Client: The target is a cystatin domain-containing protein from Protostomia, possibly a single domain of it.

Target sequence: MSAIGGTGAMKEATDEIQMICKSVKDAVESKLNKTFSEFQATSFKSQVVAGVNYFIKVHVGAGEHLHLRVYKPLPGQGELSLHSVQEGKTGADEIMFF

Starting binder: QNEEEEFSEEELDRQFERLKRRLAKIAKRLVRLLRKRGYEELAELAEEVYEDFQEFAMEKFENGEYDNETAAEHRNQLNNYEDLYEAVIAQ

A model of the two together, with the target as the first chain:
């Protein structure tokens, strides 16, 4: 398994990752001007920074996936924020840094 | 403009050994600090990310695939761990 793009090994989504996705769903929908009836994290990679960047693969129905970059600051230093979104992904597309 | 130079195989071998040692040292210090400060979940994540990267870097080196790009990624991991350590100390 390759870590090209340098954030770590791919992991299957956990309950915590699903909660993170739920918390940024409105921001994703606003940024893309879309509404998703299905919005399920399937896998992710983590990157240590002054906090954590999560790079999350999200299934949004009909095989379409998004890759999200979400920043989680240190406890007490702010709230989760959506950094960026990549559209037009398949389940087979590897999560890369962006 | 070009902030990185291409490094010889000998230089890359030395960088691998130095970066491996330094990353291991800061990762252990960081995990210990995070647990001391009560950031148990972040400590577990930092330890897991470190172990995954160490395995990746070792495989690249052992397979003769540790190149300029891999070394840059290795330095970035070290810098990121040092940055988190300093951020926690600053609290």
């Amino acid at each position: 398994m390759s870590a090209i793009g340098g954030t770590g090994a791919m992991k299957e989504a956990t309950d915590e990752i699903q909660m993170i996705c739920k918390s940024v769903k409105d921001a994703v929908e606003s940024k893309l001007n879309k509404t998703f009836s299905e919005f399920q994290a399937t896998s992710f990679k983590s990157q240590v920074v002054a906090g954590v960047n999560y790079f999350i693969k999200v299934h949004v129905g009909a095989g379409e996936h998004l890759h999200l970059r979400v920043y989680k600051p240190l406890p007490g230093q702010g709230e989760l924020s959506l950094h960026s979104v990549q559209e037009g992904k398949t389940g087979a597309d590897e999560i890369m840094f962006f | 403009q070009n902030e990185e130079e291409e490094f010889s195989e000998e230089e890359l071998d030395r960088q691998f050994e130095r970066l491996k040692r330094r990353l291991a040292k800061i990762a252990k210090r960081l995990v210990r600090l995070l647990r001391k400060r009560g950031y148990e979940e972040l400590a577990e994540l930092a330890e897991e990310v470190y172990e995954d990267f160490q395995e990746f870097a070792m495989e690249k080196f052992e397979n003769g695939e540790y190149d300029n790009e891999t070394a840059a990624e290795h330095r970035n991991q070290l810098n990121n761990y040092e940055d988190l350590y300093e951020a926690v100390i600053a609290q």

Consultant: All structures and binding outcomes here are computed predictions, and none is an experimental measurement.

Client: What would you expect from L23F with L45I?

Consultant: Expect stronger binding, probably. In the binder's second helix, Leu45 lies against target Ser46 and Val52, whereas Ile45 meets Val52 and Tyr54. Its branched shape may suit that hydrophobic strand surface. Position 23, in the first helix, makes no lasting target contact either way, though its share of the gain is unknown. Both mutations carry forward.

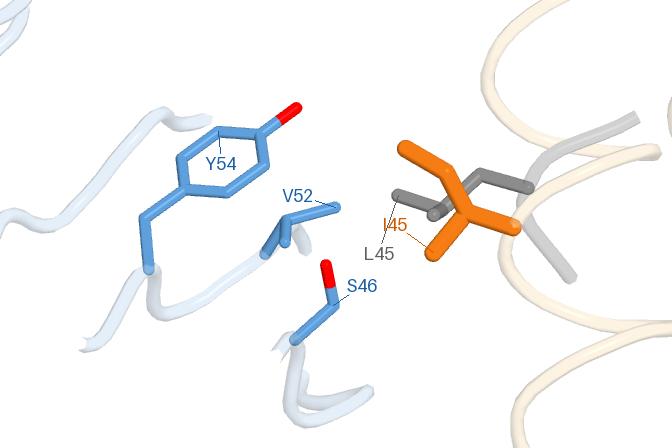
L45I beside target Ser46, Val52 and Tyr54, with the old side chain gray, the new one orange and target residues blue. Each close-up shows one of several predicted models, with close polar atoms joined by dashes; the description keeps to bonds found in a majority of the models.

Client: How does adding E73V and L84A compare with the best design so far?

Consultant: It probably outperforms it. Both sit in the third helix. Val73 keeps the glutamate's contact with target Ile4 and adds Met1. Leu84 presses on target Val48, Ala50 and Leu74, while Ala84 only grazes Val48, Val49 and Ala50. Less bulk may let the binder settle differently, since its Val49 and Asp52 now reach target Gly8. Both mutations stay.

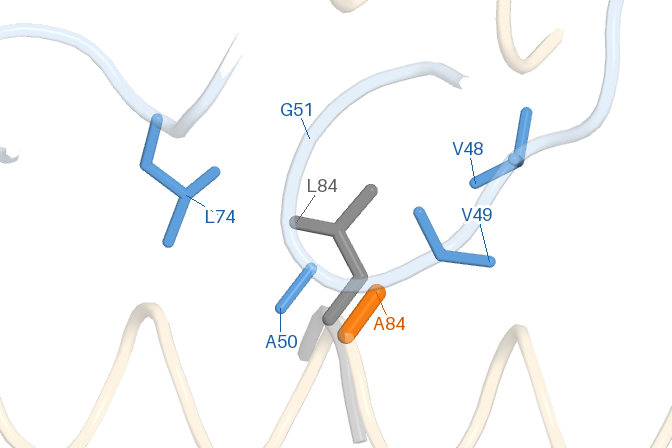
L84A with target Val48, Val49, Ala50 and Leu74.

Client: Does binding survive E41K and E48K intact?

Consultant: No, it is predicted to weaken sharply, and the model cannot place the binder reliably. In the second helix, Glu41 sits near target Glu16 but forms a salt bridge with target Lys72, and Glu48 forms one with target Lys11. Lysines would turn both attractions into repulsions, plausibly outweighing any relief near Glu16.

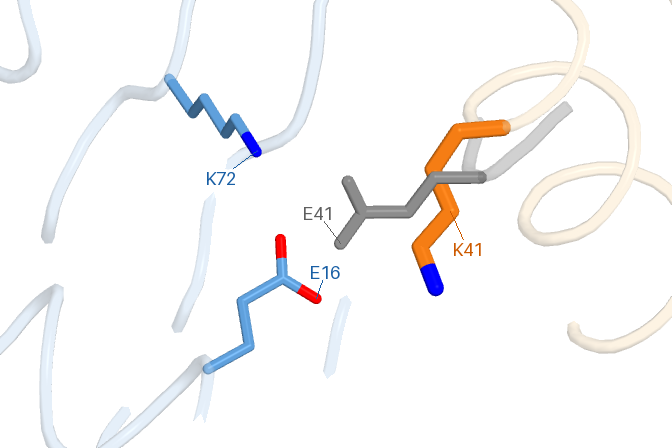
E41K with target Glu16 and Lys72.

Client: Which way does affinity move with L42E and A84G?

Consultant: Steeply downward, in the prediction. Binder Leu42 brushes target Gly51, Val52, Leu74 and Pro75, and Glu42 pushes a charge against the nonpolar Leu74 and Pro75. Gly84 loses the light touch on target Val48 and may loosen its own helix. Binder Asp52 also loses its hydrogen bond to the target's Ala9 backbone. Either mutation could be responsible.

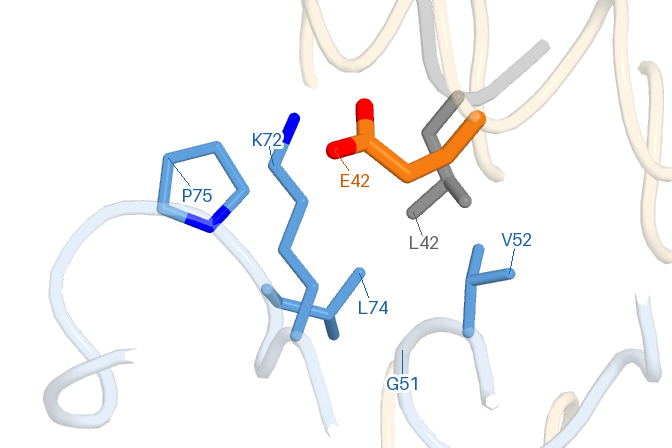
L42E with target Val52, Leu74 and Pro75.

Client: Verdict on H74M with Y81F?

Consultant: Predicted to be strongly detrimental. In the third helix, position 74 has no persistent target contact before or after, and Phe81 rests on target Val48 just as Tyr81 does. Binder Gln91 loses a hydrogen bond to the target's Pro75 backbone, but the contacts do little to explain so large a drop.

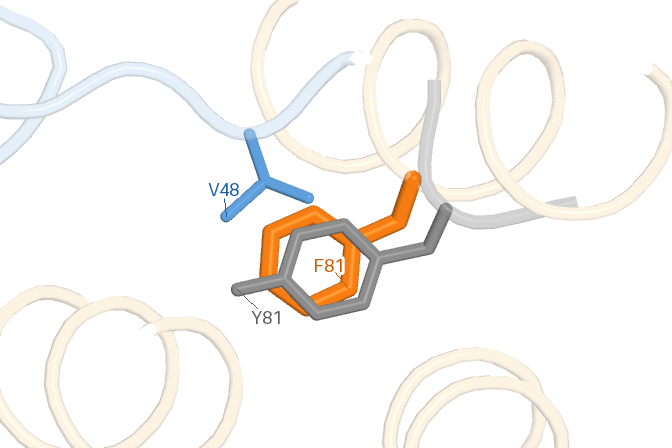
Y81F with target Val48.

Client: Does the variant with L42P and A46K retain less affinity than the best design so far?

Consultant: Yes, far less is predicted, and no trustworthy complex emerges. Binder Leu42 skims target Val52 and the Leu74–Pro75 loop, while binder Ala46 just reaches target Val48. Proline could disrupt the second helix, and lysine brings bulk and charge toward a hydrophobic neighbour.

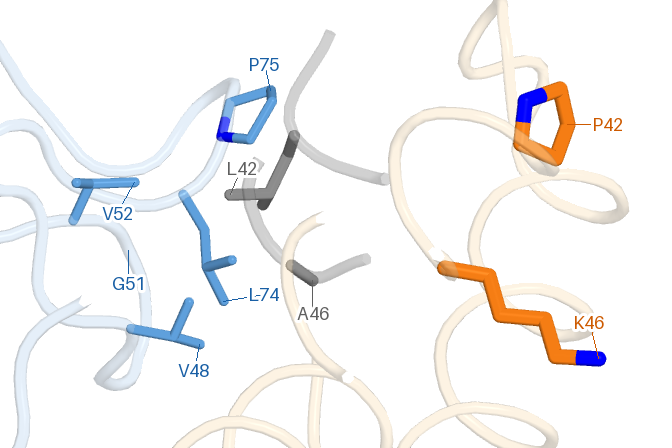
L42P and A46K overlaid on the earlier design's pose, with target Val48, Val52, Leu74 and Pro75.

Client: What would you expect from Y39F, I45F and E69A?

Consultant: Expect much weaker binding, likely, with no dependable placement of the binder. The original residues all touch the target: Tyr39, in a loop, at Pro75; Ile45 at Val52; and Glu69, in the third helix, at Ile4. A rigid ring may fit poorly at 45, but the three effects cannot be separated.

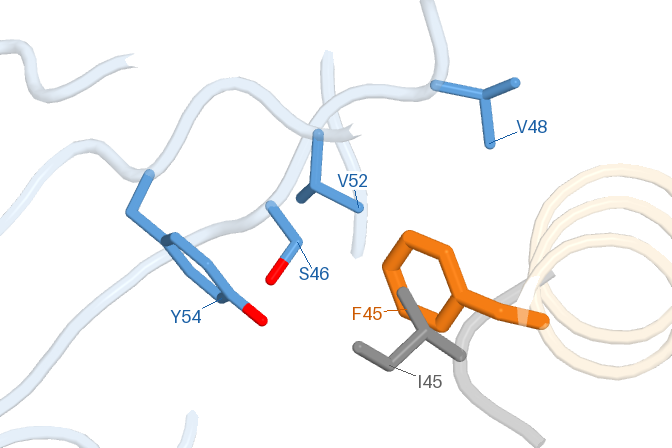
I45F with target Ser46, Val48, Val52 and Tyr54.

Client: How do Y39F, F53A and A87E compare with the best design so far?

Consultant: They probably underperform it. Phe39 preserves the contact with target Pro75. In the second helix, Phe53 covers target Gly6, whereas Ala53 only grazes Thr7. In the third, Ala87 lightly touches target Ala50 and Leu74, and Glu87 presses on Ala50. Lost packing and a charge beside a nonpolar loop are both plausible costs.

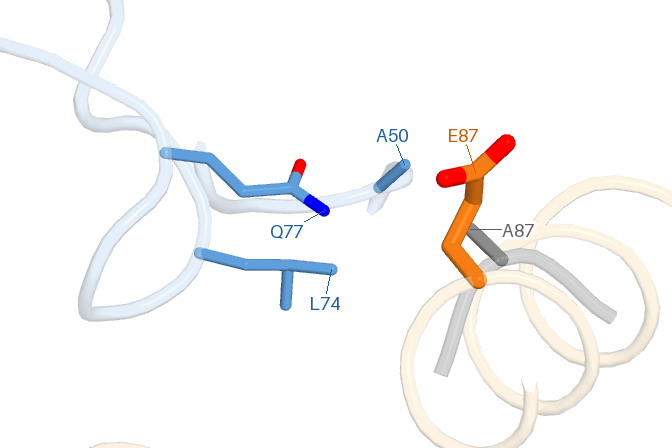
A87E with target Ala50, Leu74 and Gln77.

Client: Does binding survive Y81N and A84W intact?

Consultant: No, predicted binding falls greatly, and the binder's position becomes uncertain. Asparagine removes the ring that covers target Val48. Tryptophan puts the largest side chain where alanine fits beside the target's Val48–Ala50 stretch, so crowding seems likely.

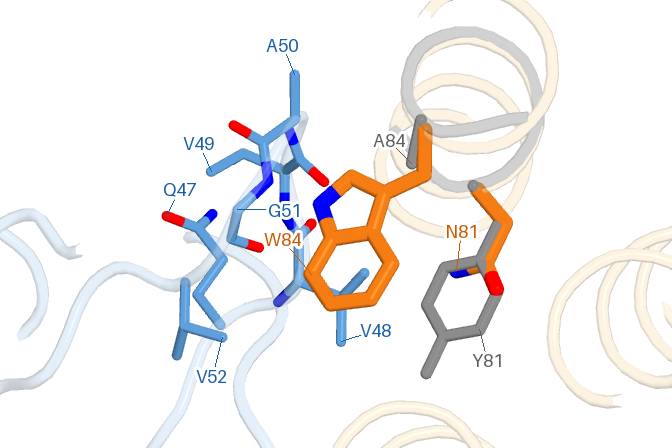
A84W and Y81N overlaid on the earlier design's pose, with target Val48, Val49 and Ala50.

Client: Where does affinity go with I45L, F56Y and A84L?

Consultant: Far downward, by the model. Both leucines recover their starting contacts: Leu45 with target Ser46 and Val52, and Leu84 with target Val48, Ala50 and Leu74. Position 56, in the second helix, holds no consistent contact with either ring. The loss supports the earlier choices at 45 and 84 as a pair, and shows that touching more target residues need not help.

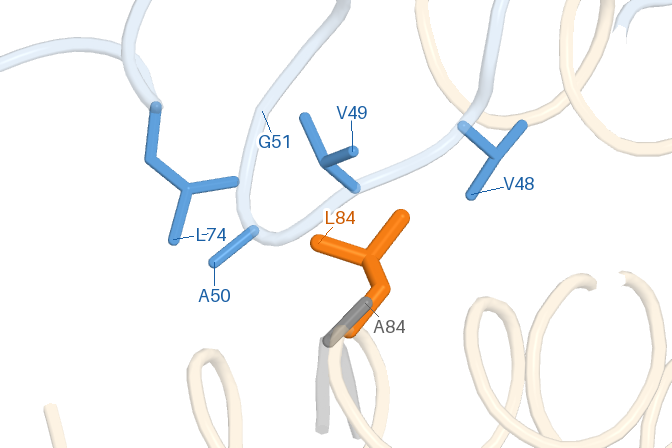
A84L with target Val48, Val49, Ala50 and Leu74.

Client: Verdict on D52Y, V73L and A84V?

Consultant: Heavily detrimental, as modelled. Tyr52 still lies against target Gly8 and Ala9, but gives up aspartate's hydrogen bond to the Ala9 backbone and its salt bridge with Lys11. Leu73 trades packing on target Met1 and Ile4 for glancing contact with Ser2 and Gly5. Val84 adds bulk against target Val49. The lost polar bonds are one likely cause among several.

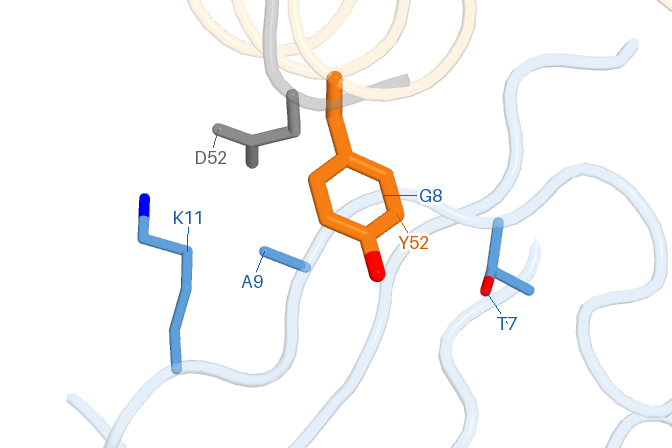
D52Y with target Gly8, Ala9 and Lys11.

Client: Does the variant with Y39W, F53L and H74M retain less affinity than the best design so far?

Consultant: No, it is predicted to hold more, and all three mutations carry forward. Trp39 keeps the contact with target Pro75, Leu53 keeps that with target Gly6, and Met74 has no stable target partner. The gains appear elsewhere: binder Gln77 forms hydrogen bonds to target Gln47 and the Val48 backbone, and binder Gln91 meets the target's own Gln77. A subtle repositioning may be responsible. Met74 is evidently acceptable here, which casts suspicion on Y81F in the earlier pairing.

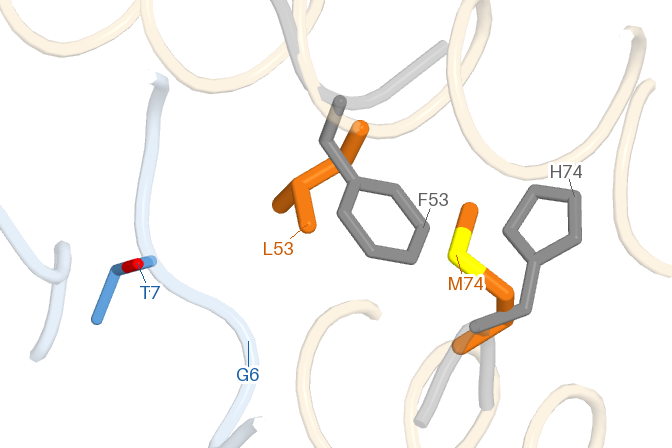
F53L and H74M with target Gly6 and Thr7.

Client: What would you expect from I45R, K60P and E69D?

Consultant: Expect far weaker binding, likely. Arg45 keeps target Val52, adds Phe44, Ser46 and Tyr54, and forms a salt bridge with Glu16. However, Pro60 loses lysine's faint contact with target Met1 and may distort the second helix. Asp69 picks up Met1, while binder Gln77 loses its bond to the target's Val48 backbone. With proline present, the arginine cannot be judged alone.

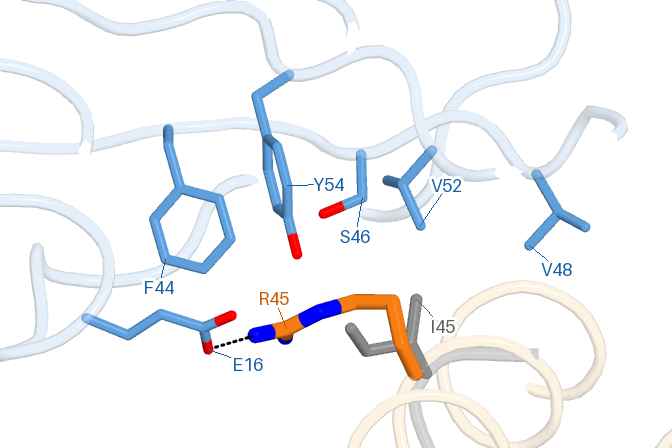
I45R with target Glu16, Phe44, Ser46, Val52 and Tyr54.

Client: How do W39Y and F56E compare with the best design so far?

Consultant: They probably match it, so it stays unchanged. Tyr39 rests on target Pro75 as tryptophan does, and position 56 has no sustained target contact as either residue. Either ring seems adequate against the proline.

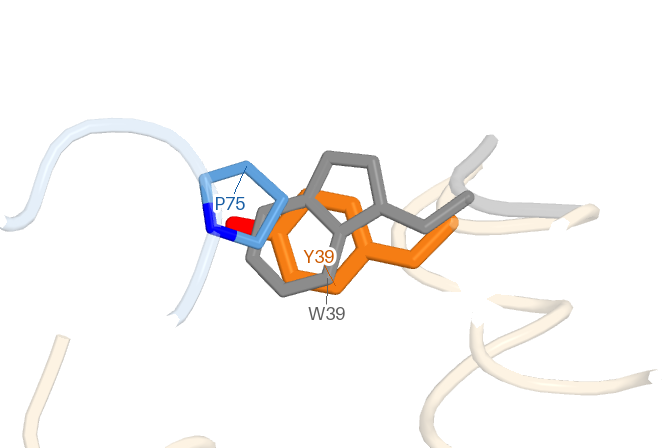
W39Y with target Pro75.

Client: Does binding survive D52L and N80K intact?

Consultant: No, the model has it weakening greatly. Leu52 still touches target Gly8 and Ala9 but cannot hydrogen-bond to the Ala9 backbone, echoing Tyr52. In the third helix, Asn80 sits against target Val49, while Lys80 only skims Gln47 through Val49. Binder Gln77 again loses its bond to the target's Val48 backbone. Both positions may need a short polar side chain.

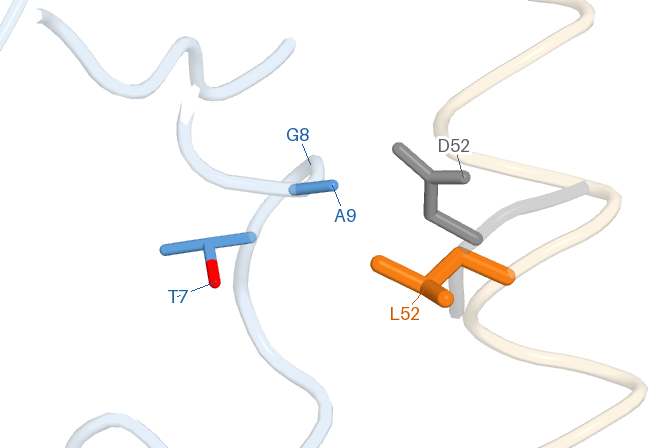
D52L with target Thr7, Gly8 and Ala9.

Client: Which way does affinity move with R22E and W39Y?

Consultant: Essentially nowhere, in the prediction, and neither mutation is adopted. Position 22, in the first helix, stays clear of the target with either charge, and Tyr39 again covers target Pro75. This suggests that the earlier three-mutation gain owes more to Leu53 or Met74 than to tryptophan.

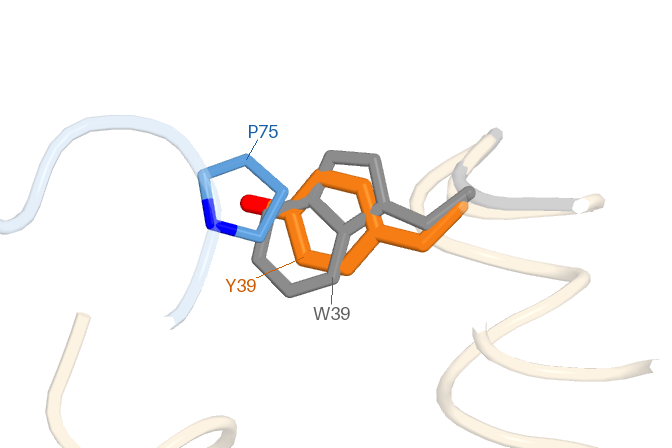
W39Y with target Pro75.

Client: Verdict on W39Y with Q77N?

Consultant: Predicted to be detrimental. Tyr39 keeps target Pro75 and appears harmless in the two other variants carrying W39Y, which points to Q77N. From the third helix, Gln77 hydrogen-bonds to target Gln47 and the backbones of Gly6 and Val48. Asn77, one carbon shorter, still touches Gly6 but makes none of those bonds, presumably for lack of reach.

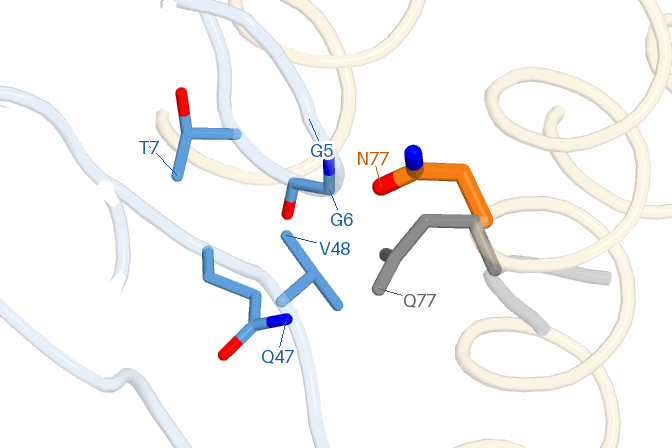
Q77N with target Gly6, Gln47 and Val48.

Client: Does the variant with L42V, A46E and E69W retain less affinity than the best design so far?

Consultant: Yes, much less is expected, with no credible binding arrangement. Binder Leu42 lightly touches target Val52, Leu74 and Pro75, and binder Ala46 sits by target Val48, while Glu69 has no regular partner. Valine is less suited to a helix, and glutamate at 46, like lysine earlier, brings charge toward a nonpolar surface. The blame cannot be divided.

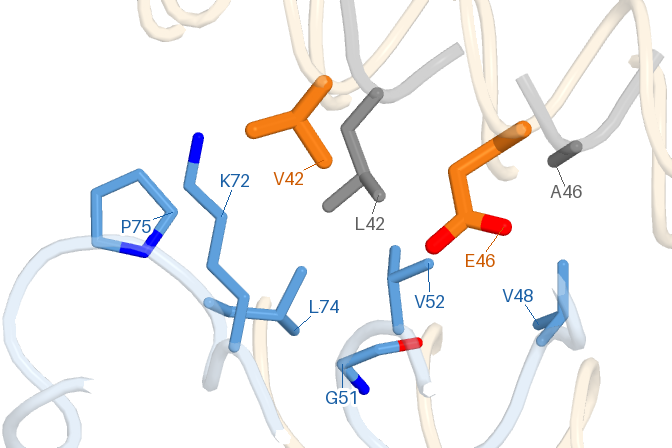
L42V and A46E with target Val48, Val52, Leu74 and Pro75.

Client: Which design is best overall?

Consultant: The one combining L23F, Y39W, L45I, F53L, E73V, H74M and L84A. Its predicted binding is far better than the starting binder's, and its interface is modelled with confidence.

Final sequence: QNEEEEFSEEELDRQFERLKRRFAKIAKRLVRLLRKRGWEELAEIAEEVYEDLQEFAMEKFENGEYDNETAAVMRNQLNNYEDAYEAVIAQ

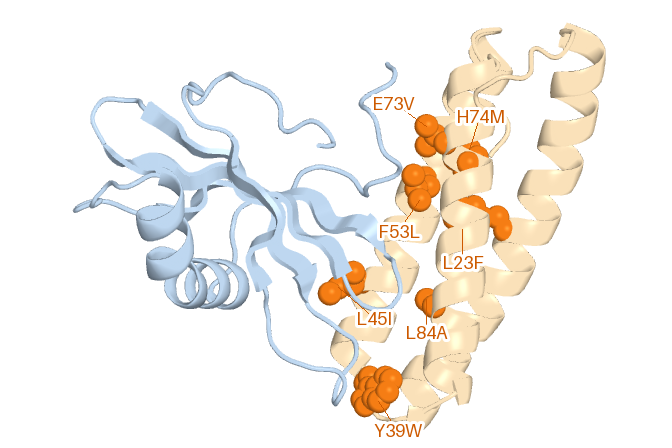
The final complex, with the target pale blue, the binder pale orange and side chains that differ from the start as orange spheres.

Client: What does this target want from a binder?

Consultant: The predictions favor hydrophobic packing from the second and third helices: binder Ile45 on target Val52, binder Val49 and Tyr81 on target Val48, Leu53 on target Gly6, and Val88 on target Leu74. Tryptophan or tyrosine at 39 covers target Pro75.

They also favor well-placed polar groups. Binder Gln77 bridges the target's Gly6 and Gln47–Val48 segments, Asp52 bonds to the target's Ala9 backbone, and Glu48 pairs with target Lys11. Binder Asn80 rests on target Val49, and Gln91 bonds to the target's Pro75 backbone.

Alanine is preferred at 46 and 84, and leucine at 42, though their contacts are light. The predictions argue against bulk or glycine at 84, charges at 42 or 46, lysines at 41 and 48, prolines in the second helix, and shortening Gln77. Most of these lessons come from combined mutations, with Gln77 the closest to being isolated.